# Designing a minibinder for DNA polymerase III subunit chi

The target is DNA polymerase III subunit chi from Alphaproteobacteria.

Target sequence: MKVRFYQLTSAPLGKVLPKLLEKIYEQRQRILVLCSNEETVQAFNEGLWTYRPTSFLPHGTSKEGDATNQPIWLSSKVEPLNGATVCVSIEPKKLEELSRFEVVVYLFESSRNAAFISLWQECQNKKIETVFWDQDVEGAWVEKVAAEVG

Starting binder: MSEEEKERRRRLLKGLSKAARKKKKVIKEEIKKDVDEIADELIDKAMKHYGVNDPELKKELKKYLLKEWS

Computed backbone of the complex, before any changes:
């Protein structure tokens, strides 16, 4: 299991999540997007069609069904019905609940980072392969070393 | 045409139709020339995703999209 942390300091989650999904999708990986509630699930269900007029990121939720044909599955539960090996979690779900995934990506705003920093510390203690990305004032991703996290 | 190829074309139409309906509101705000180019790019991406390579079908799908977004 590999774990990646993306702390959003300057760009909003709604702008970053689709771009991250594009990158993973282009690598032909299947994705579970884990949200805290159904309202958020459905907001991204719609937003992934409209964030860019030329985008084509096929995705679904329990509302649409047909999980096995969706490269991207959105849910409030840890149910990778599409065969996802990558979990992109915007909720601070415990590592034990996500152990089935090859890659776990935590994506979170700096204003609500406390639980995610605790998850990062747990990864360090367990010697899990981790990378922590933060944003500078221009929105560029900057890798942080352990002394800089927080 | 093989049964596998027929299935890929069916999935393409279903997926593209859904994308077109979901994008309708944002497309309405685009300049007419830009909508033509958006249709081309969207169809190309969908055809690549479903493994379909058929220029005549692309022409038909483009007519469908432009009508859906009119």
């Amino acid at each position: 299991m590999k774990v990646r942390f993306y702390q959003l300091t300057s760009a909003p989650l709604g702008k970053v999540l689709p771009k991250l999904l594009e990158k993973i999708y282009e690598q032909r990986q299947r994705i579970l997007v884990l949200c805290s509630n159904e309202e958020t699930v459905q907001a991204f269900n719609e937003g992934l069609w409209t964030y860019r007029p030329t985008s084509f990121l096929p995705h679904g939720t329990s509302k649409e069904g047909d999980a096995t044909n969706q490269p991207i599955w959105l849910s409030s539960k840890v149910e990778p019905l599409n065969g996802a090996t990558v979990c992109v979690s915007i909720e601070p779900k415990k590592l034990e609940e996500l152990s089935r995934f090859e890659v776990v990506v935590y994506l979170f705003e700096s204003s609500r980072n406390a639980a995610f920093i605790s998850l990062w510390q747990e990864c360090q203690n367990k010697k899990i392969e981790t990378v922590f990305w933060d944003q500078d004032v221009e929105g560029a991703w900057v890798e942080k070393v352990a002394a800089e996290v927080g | 045409m093989s049964e596998e190829e027929k299935e890929r074309r069916r999935r393409l139409l279903k997926g593209l139709s859904k994308a077109a309906r979901k994008k309708k509101k944002v497309i309405k705000e685009e300049i007419k020339k830009d909508v033509d180019e958006i249709a081309d790019e969207l169809i190309d991406k969908a055809m690549k995703h479903y493994g379909v390579n058929d220029p005549e079908l692309k022409k038909e799908l483009k007519k469908y999209l432009l009508k859906e977004w009119s």

Every structure and binding outcome here comes from prediction, and nothing has been measured.

## Design 1

Q: What happens with histidine in place of the binder's Leu42 and glutamate in place of Tyr50?

A: The design ranks far worse, with no reliable binding pose. Both original residues sit on the binder's second helix against the target's Phe56, and more polar replacements probably suit that greasy ring poorly.

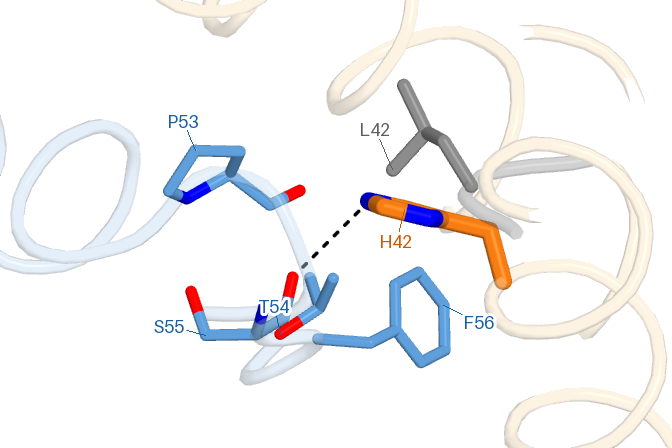
Histidine in place of Leu42 near target Pro53 to Phe56, with the old side chain gray, the new one orange and target residues blue. In every panel, a dashed line is a polar contact in that particular model; the text counts only contacts that most of the models share.

## Design 2

Q: What about lysine in place of Arg11 and phenylalanine in place of His49?

A: The pair is predicted to be harmless, and the parent sequence stays. Phe49 keeps histidine's packing against target Tyr25, Phe56, Pro58 and Pro71 but cannot hydrogen-bond to Tyr25. On the first helix, Lys11 gains a hydrogen bond to target Asn69, which may compensate.

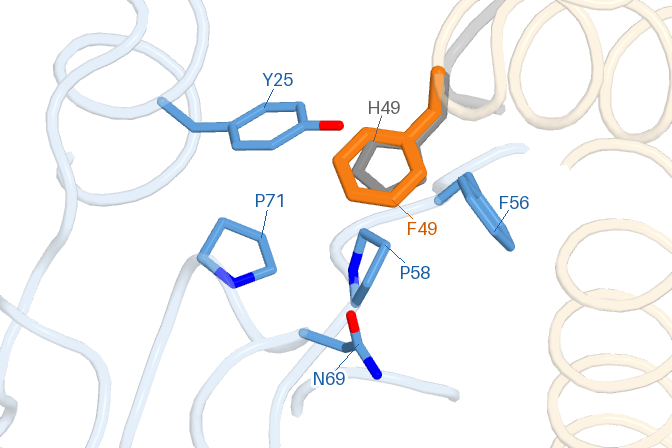
Phenylalanine in place of His49, with target Tyr25, Phe56, Pro58 and Pro71.

## Design 3

Q: How does serine in place of Glu41 fare with tyrosine in place of Lys45?

A: It ranks worse, and its placement is uncertain. Both original residues lie against target Thr54, and Lys45 also bonds to its backbone and touches Phe56. Serine may be too short, and tyrosine may be unable to reproduce that bond.

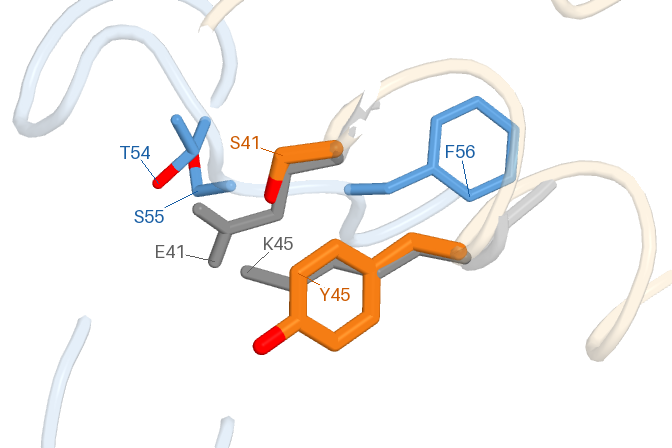
Serine in place of Glu41 and tyrosine in place of Lys45, with target Thr54 to Phe56.

## Design 4

Q: Suppose we put valine in place of Ile38 and phenylalanine in place of Leu42?

A: The predicted effect is strongly negative, leaving no dependable pose. Ile38 normally covers target Pro53 and Thr54, while Leu42 meets Phe56. Both replacements are hydrophobic, so shape is the likelier problem.

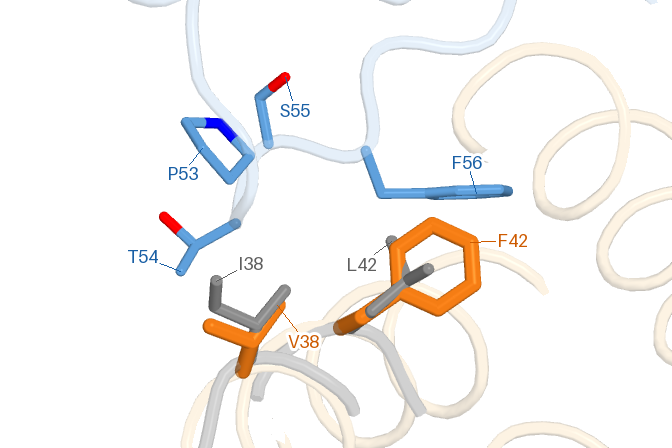
Valine in place of Ile38 and phenylalanine in place of Leu42, with target Pro53 to Phe56.

## Design 5

Q: And valine in place of Ile38 with leucine in place of Glu41?

A: The ranking hardly moves, so the parent sequence remains. Val38 still covers target Pro53 and Thr54, and Leu41 takes over glutamate's packing on Thr54. Valine's acceptance here points to Phe42 as the trouble in design 4.

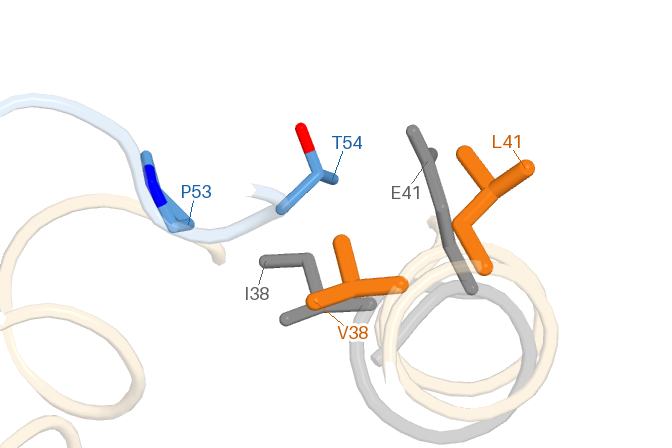
Valine in place of Ile38 and leucine in place of Glu41, with target Pro53 and Thr54.

## Design 6

Q: What follows from serine in place of Gly15 and aspartate in place of Glu41?

A: The design is predicted to bind worse and has no convincing pose. Gly15, on the first helix, only grazes target Phe56. Aspartate might cover target Thr54 less well than glutamate, but the contacts do not settle the cause.

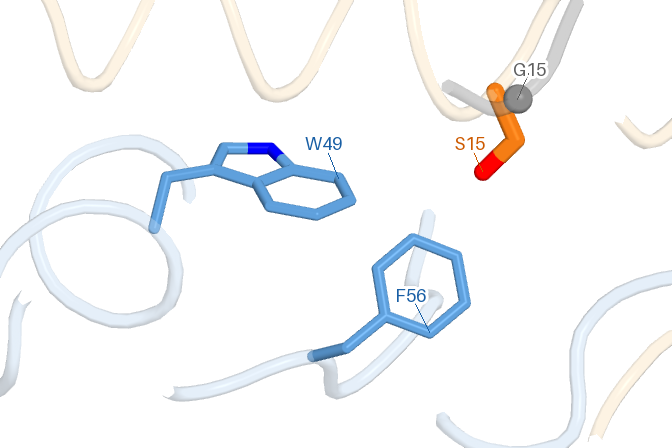
Serine in place of Gly15, with target Trp49 and Phe56.

## Design 7

Q: How about lysine in place of Leu42 and alanine in place of Tyr50?

A: This ranks far worse, without a trustworthy pose. One partner of target Phe56 becomes charged and the other loses its ring, plausibly stripping away hydrophobic cover.

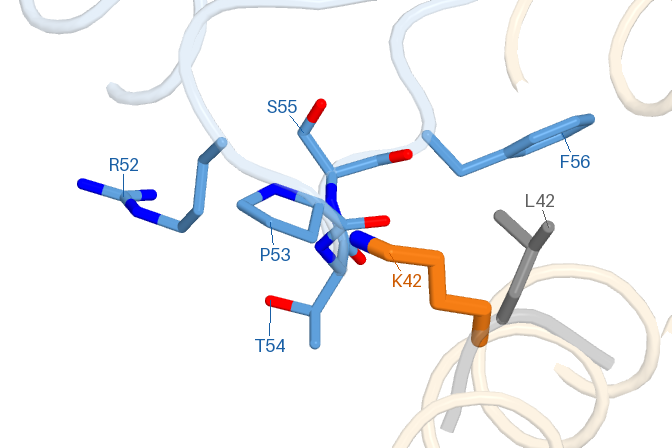
Lysine in place of Leu42, laid onto the parent sequence's pose, with target Arg52 to Phe56.

## Design 8

Q: What comes of methionine in place of Arg11 and lysine in place of Leu66?

A: The pair is predicted to be helpful, and both substitutions enter the parent sequence. The contacts do not explain the gain. Methionine, like arginine, just brushes target Asn69, and position 66, on the third helix, has no lasting target contact before or after.

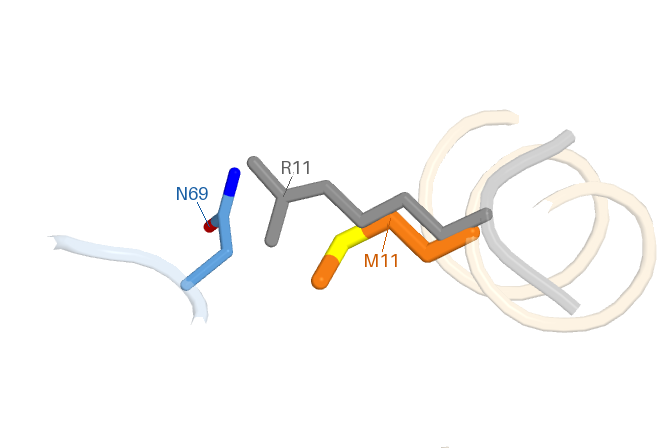
Methionine in place of Arg11, with target Asn69.

## Design 9

Q: What if we use glutamate in place of Ile38 and phenylalanine in place of Tyr50?

A: Predicted binding is much worse, and no pose is reliable. Glutamate brings charge to a hydrophobic contact with target Pro53 and Thr54. That looks more disruptive than removing a hydroxyl beside target Phe56, though neither substitution is tested alone.

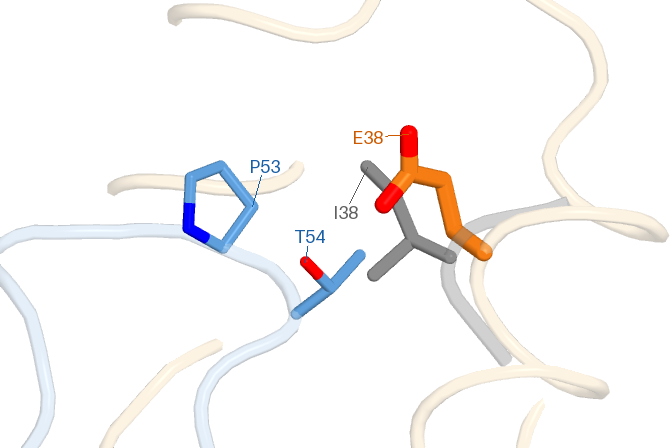
Glutamate in place of Ile38, with target Pro53 and Thr54.

## Design 10

Q: Where does asparagine in place of Lys22, with aspartate in place of Glu41, lead?

A: It ranks worse. Asn22, on the first helix, still touches target Trp49 but loses lysine's packing and salt bridge with target Glu46. Binder Lys18 gains a hydrogen bond to the target's His59 backbone. Asp41 keeps contact with target Thr54, yet it also appears in design 6 and may share the blame.

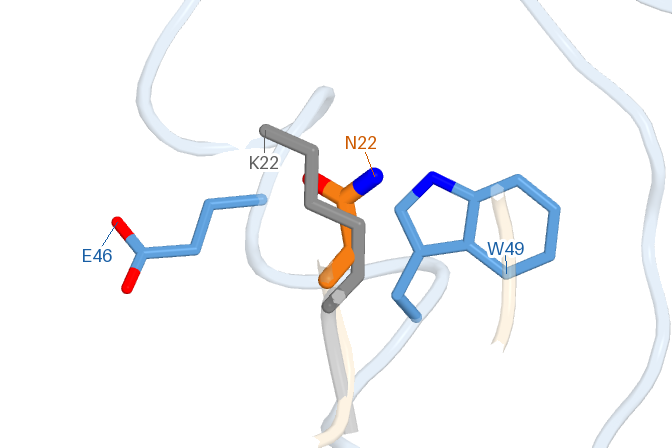
Asparagine in place of Lys22, with target Glu46 and Trp49.

## Design 11

Q: What do alanine in place of Lys18 and valine in place of Ala46 do?

A: They are predicted to be very harmful, and the pose becomes uncertain. Alanine removes the long chain lying against target Trp49, while branched valine may crowd target Phe56 where alanine fits.

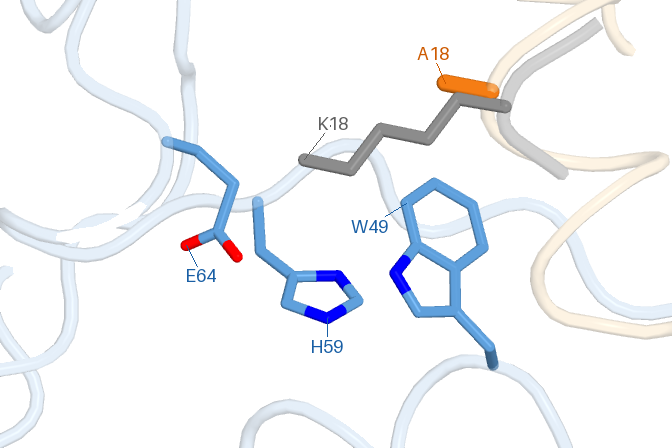
Alanine in place of Lys18, with target Trp49, His59 and Glu64.

## Design 12

Q: What results from leucine in place of Lys22 and asparagine in place of Ile27?

A: The design ranks far better and becomes the parent sequence. Leu22 gives up the salt bridge to target Glu46 but keeps a hydrophobic contact with Trp49. Where Ile27 merely grazed target Pro53, Asn27 rests against it and hydrogen-bonds to the Thr50 backbone.

Nearby, binder Lys18 gains a salt bridge with target Glu64, and binder Lys23 and Glu30 settle against Pro53. Some packing on target Trp49 and Phe56 is lost. The new polar contacts may outweigh those losses, but neither substitution can take sole credit.

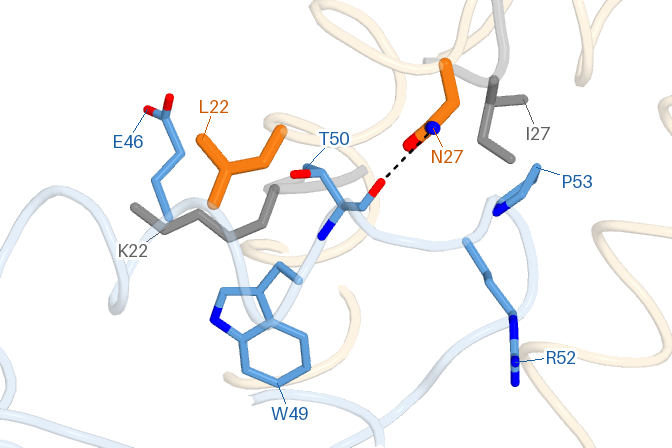
Leucine in place of Lys22 and asparagine in place of Ile27, with target Glu46, Trp49, Thr50 and Pro53.

## Design 13

Q: How do glutamine in place of Leu42 and methionine in place of Ala46 fare?

A: The predicted effect is strongly negative, with no credible pose. Both positions face target Phe56, where added polarity at 42 or bulk at 46 could spoil the fit.

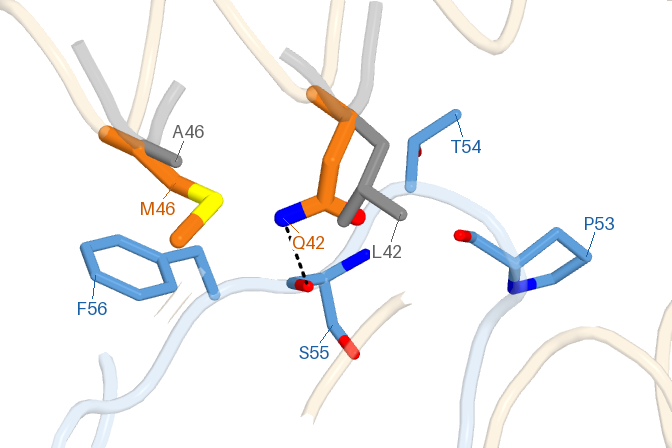
Glutamine in place of Leu42 and methionine in place of Ala46, with target Pro53 to Phe56.

## Design 14

Q: What about alanine in place of Met11 and aspartate in place of His49?

A: This is predicted to bind worse. Ala11 hardly reaches target Asn69, which methionine packs against in the current parent sequence. Asp49 keeps the hydrogen bond to target Tyr25 but loses Pro58 and Pro71. Together with design 2, this suggests a ring matters more at 49 than the bond.

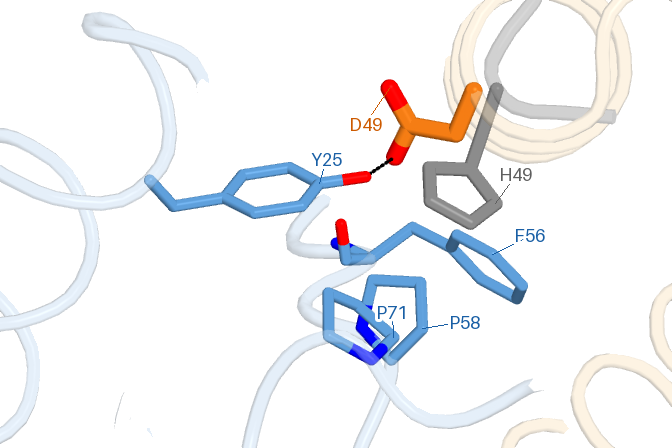
Aspartate in place of His49, with target Tyr25, Pro58 and Pro71.

## Design 15

Q: What happens with isoleucine in place of Ala19 and methionine in place of Leu42?

A: The design ranks far worse. Ile19 retains alanine's contacts with target Trp49 and Phe56, but Met42 leaves Phe56 and only skims Pro53 to Ser55. Binder Lys45 and His49 regain Phe56, while binder Met11, Lys18 and Glu41 each lose an interaction. The new shapes may shift how both helices sit.

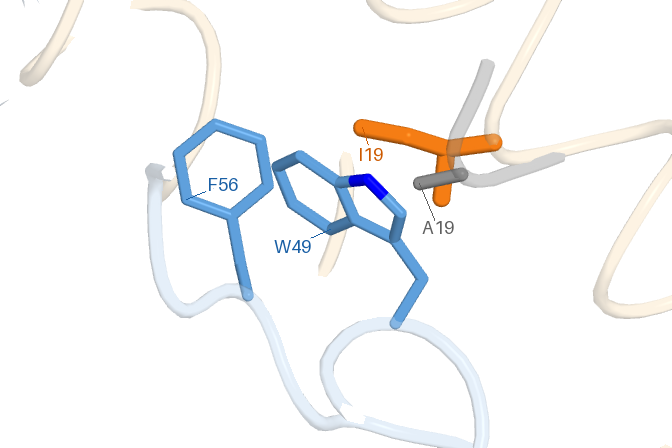
Isoleucine in place of Ala19, with target Trp49 and Phe56.

## Design 16

Q: And serine in place of Glu7 with leucine in place of Asn27?

A: The pair is predicted to be very harmful, leaving no dependable pose. Serine removes a negative charge near target Asp66, which should ease repulsion. The likelier culprit is Leu27, whose side chain cannot hydrogen-bond to the target's Thr50 backbone.

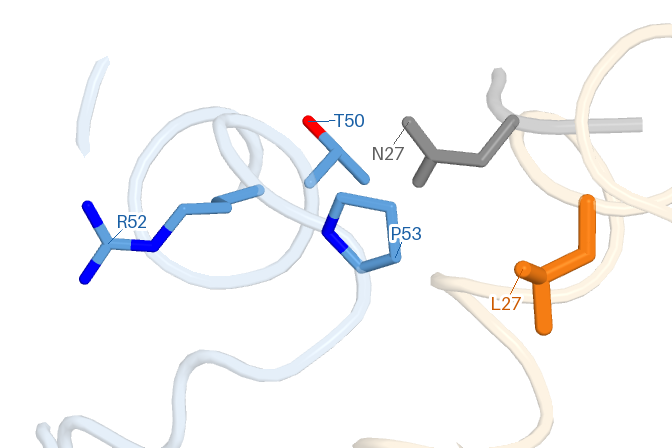
Leucine in place of Asn27, with target Thr50, Arg52 and Pro53.

## Design 17

Q: What follows from arginine in place of Met11 and asparagine in place of Gly15?

A: The design ranks better, and both substitutions are kept. The restored Arg11 lies against target Asn69, as methionine did. Asn15 packs against target Trp49 and Phe56, which glycine scarcely reached, and binder Leu16 gains contact with Phe56 as Ala19 loses it. Filling the space beside these rings plausibly helps, although the substitutions are not separated.

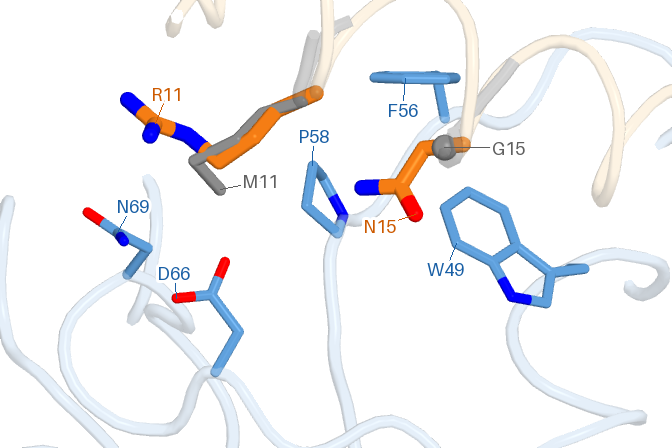
Asparagine in place of Gly15 and arginine in place of Met11, with target Trp49, Phe56 and Asn69.

## What this target wants from a binder

Design 17 is the best overall, ranking far better than the start with a confidently predicted interface. It carries Asn15, Leu22, Asn27 and Lys66.

Final binder: MSEEEKERRRRLLKNLSKAARLKKKVNKEEIKKDVDEIADELIDKAMKHYGVNDPELKKELKKYLKKEWS

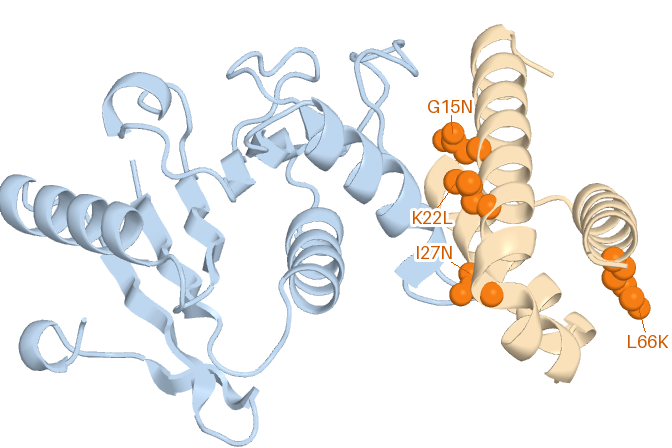
The final complex, with the target pale blue, the binder pale orange and side chains that differ from the start as orange spheres.

The predictions favor close packing around the target's Trp49 and Phe56. Binder Asn15, Lys18, Ala19 and Leu22 cover Trp49, while Asn15, Leu16, Leu42, Ala46 and Tyr50 surround Phe56. Every design that replaces Leu42 or Tyr50, or enlarges Ala19 or Ala46, ranks far worse, though always with two substitutions at once.

They also favor hydrogen bonds to the target's backbone from Trp49 to Ser55, supplied by binder Lys23, Asn27 and Lys45, along with the salt bridge from binder Lys18 to target Glu64. Binder position 38 appears to suit isoleucine or valine, position 41 glutamate or leucine, and position 49 a ring against target Tyr25 and Pro58.

On these predictions, avoid charge at binder positions 38 and 42, aspartate or serine at 41, and a purely hydrophobic side chain at 27.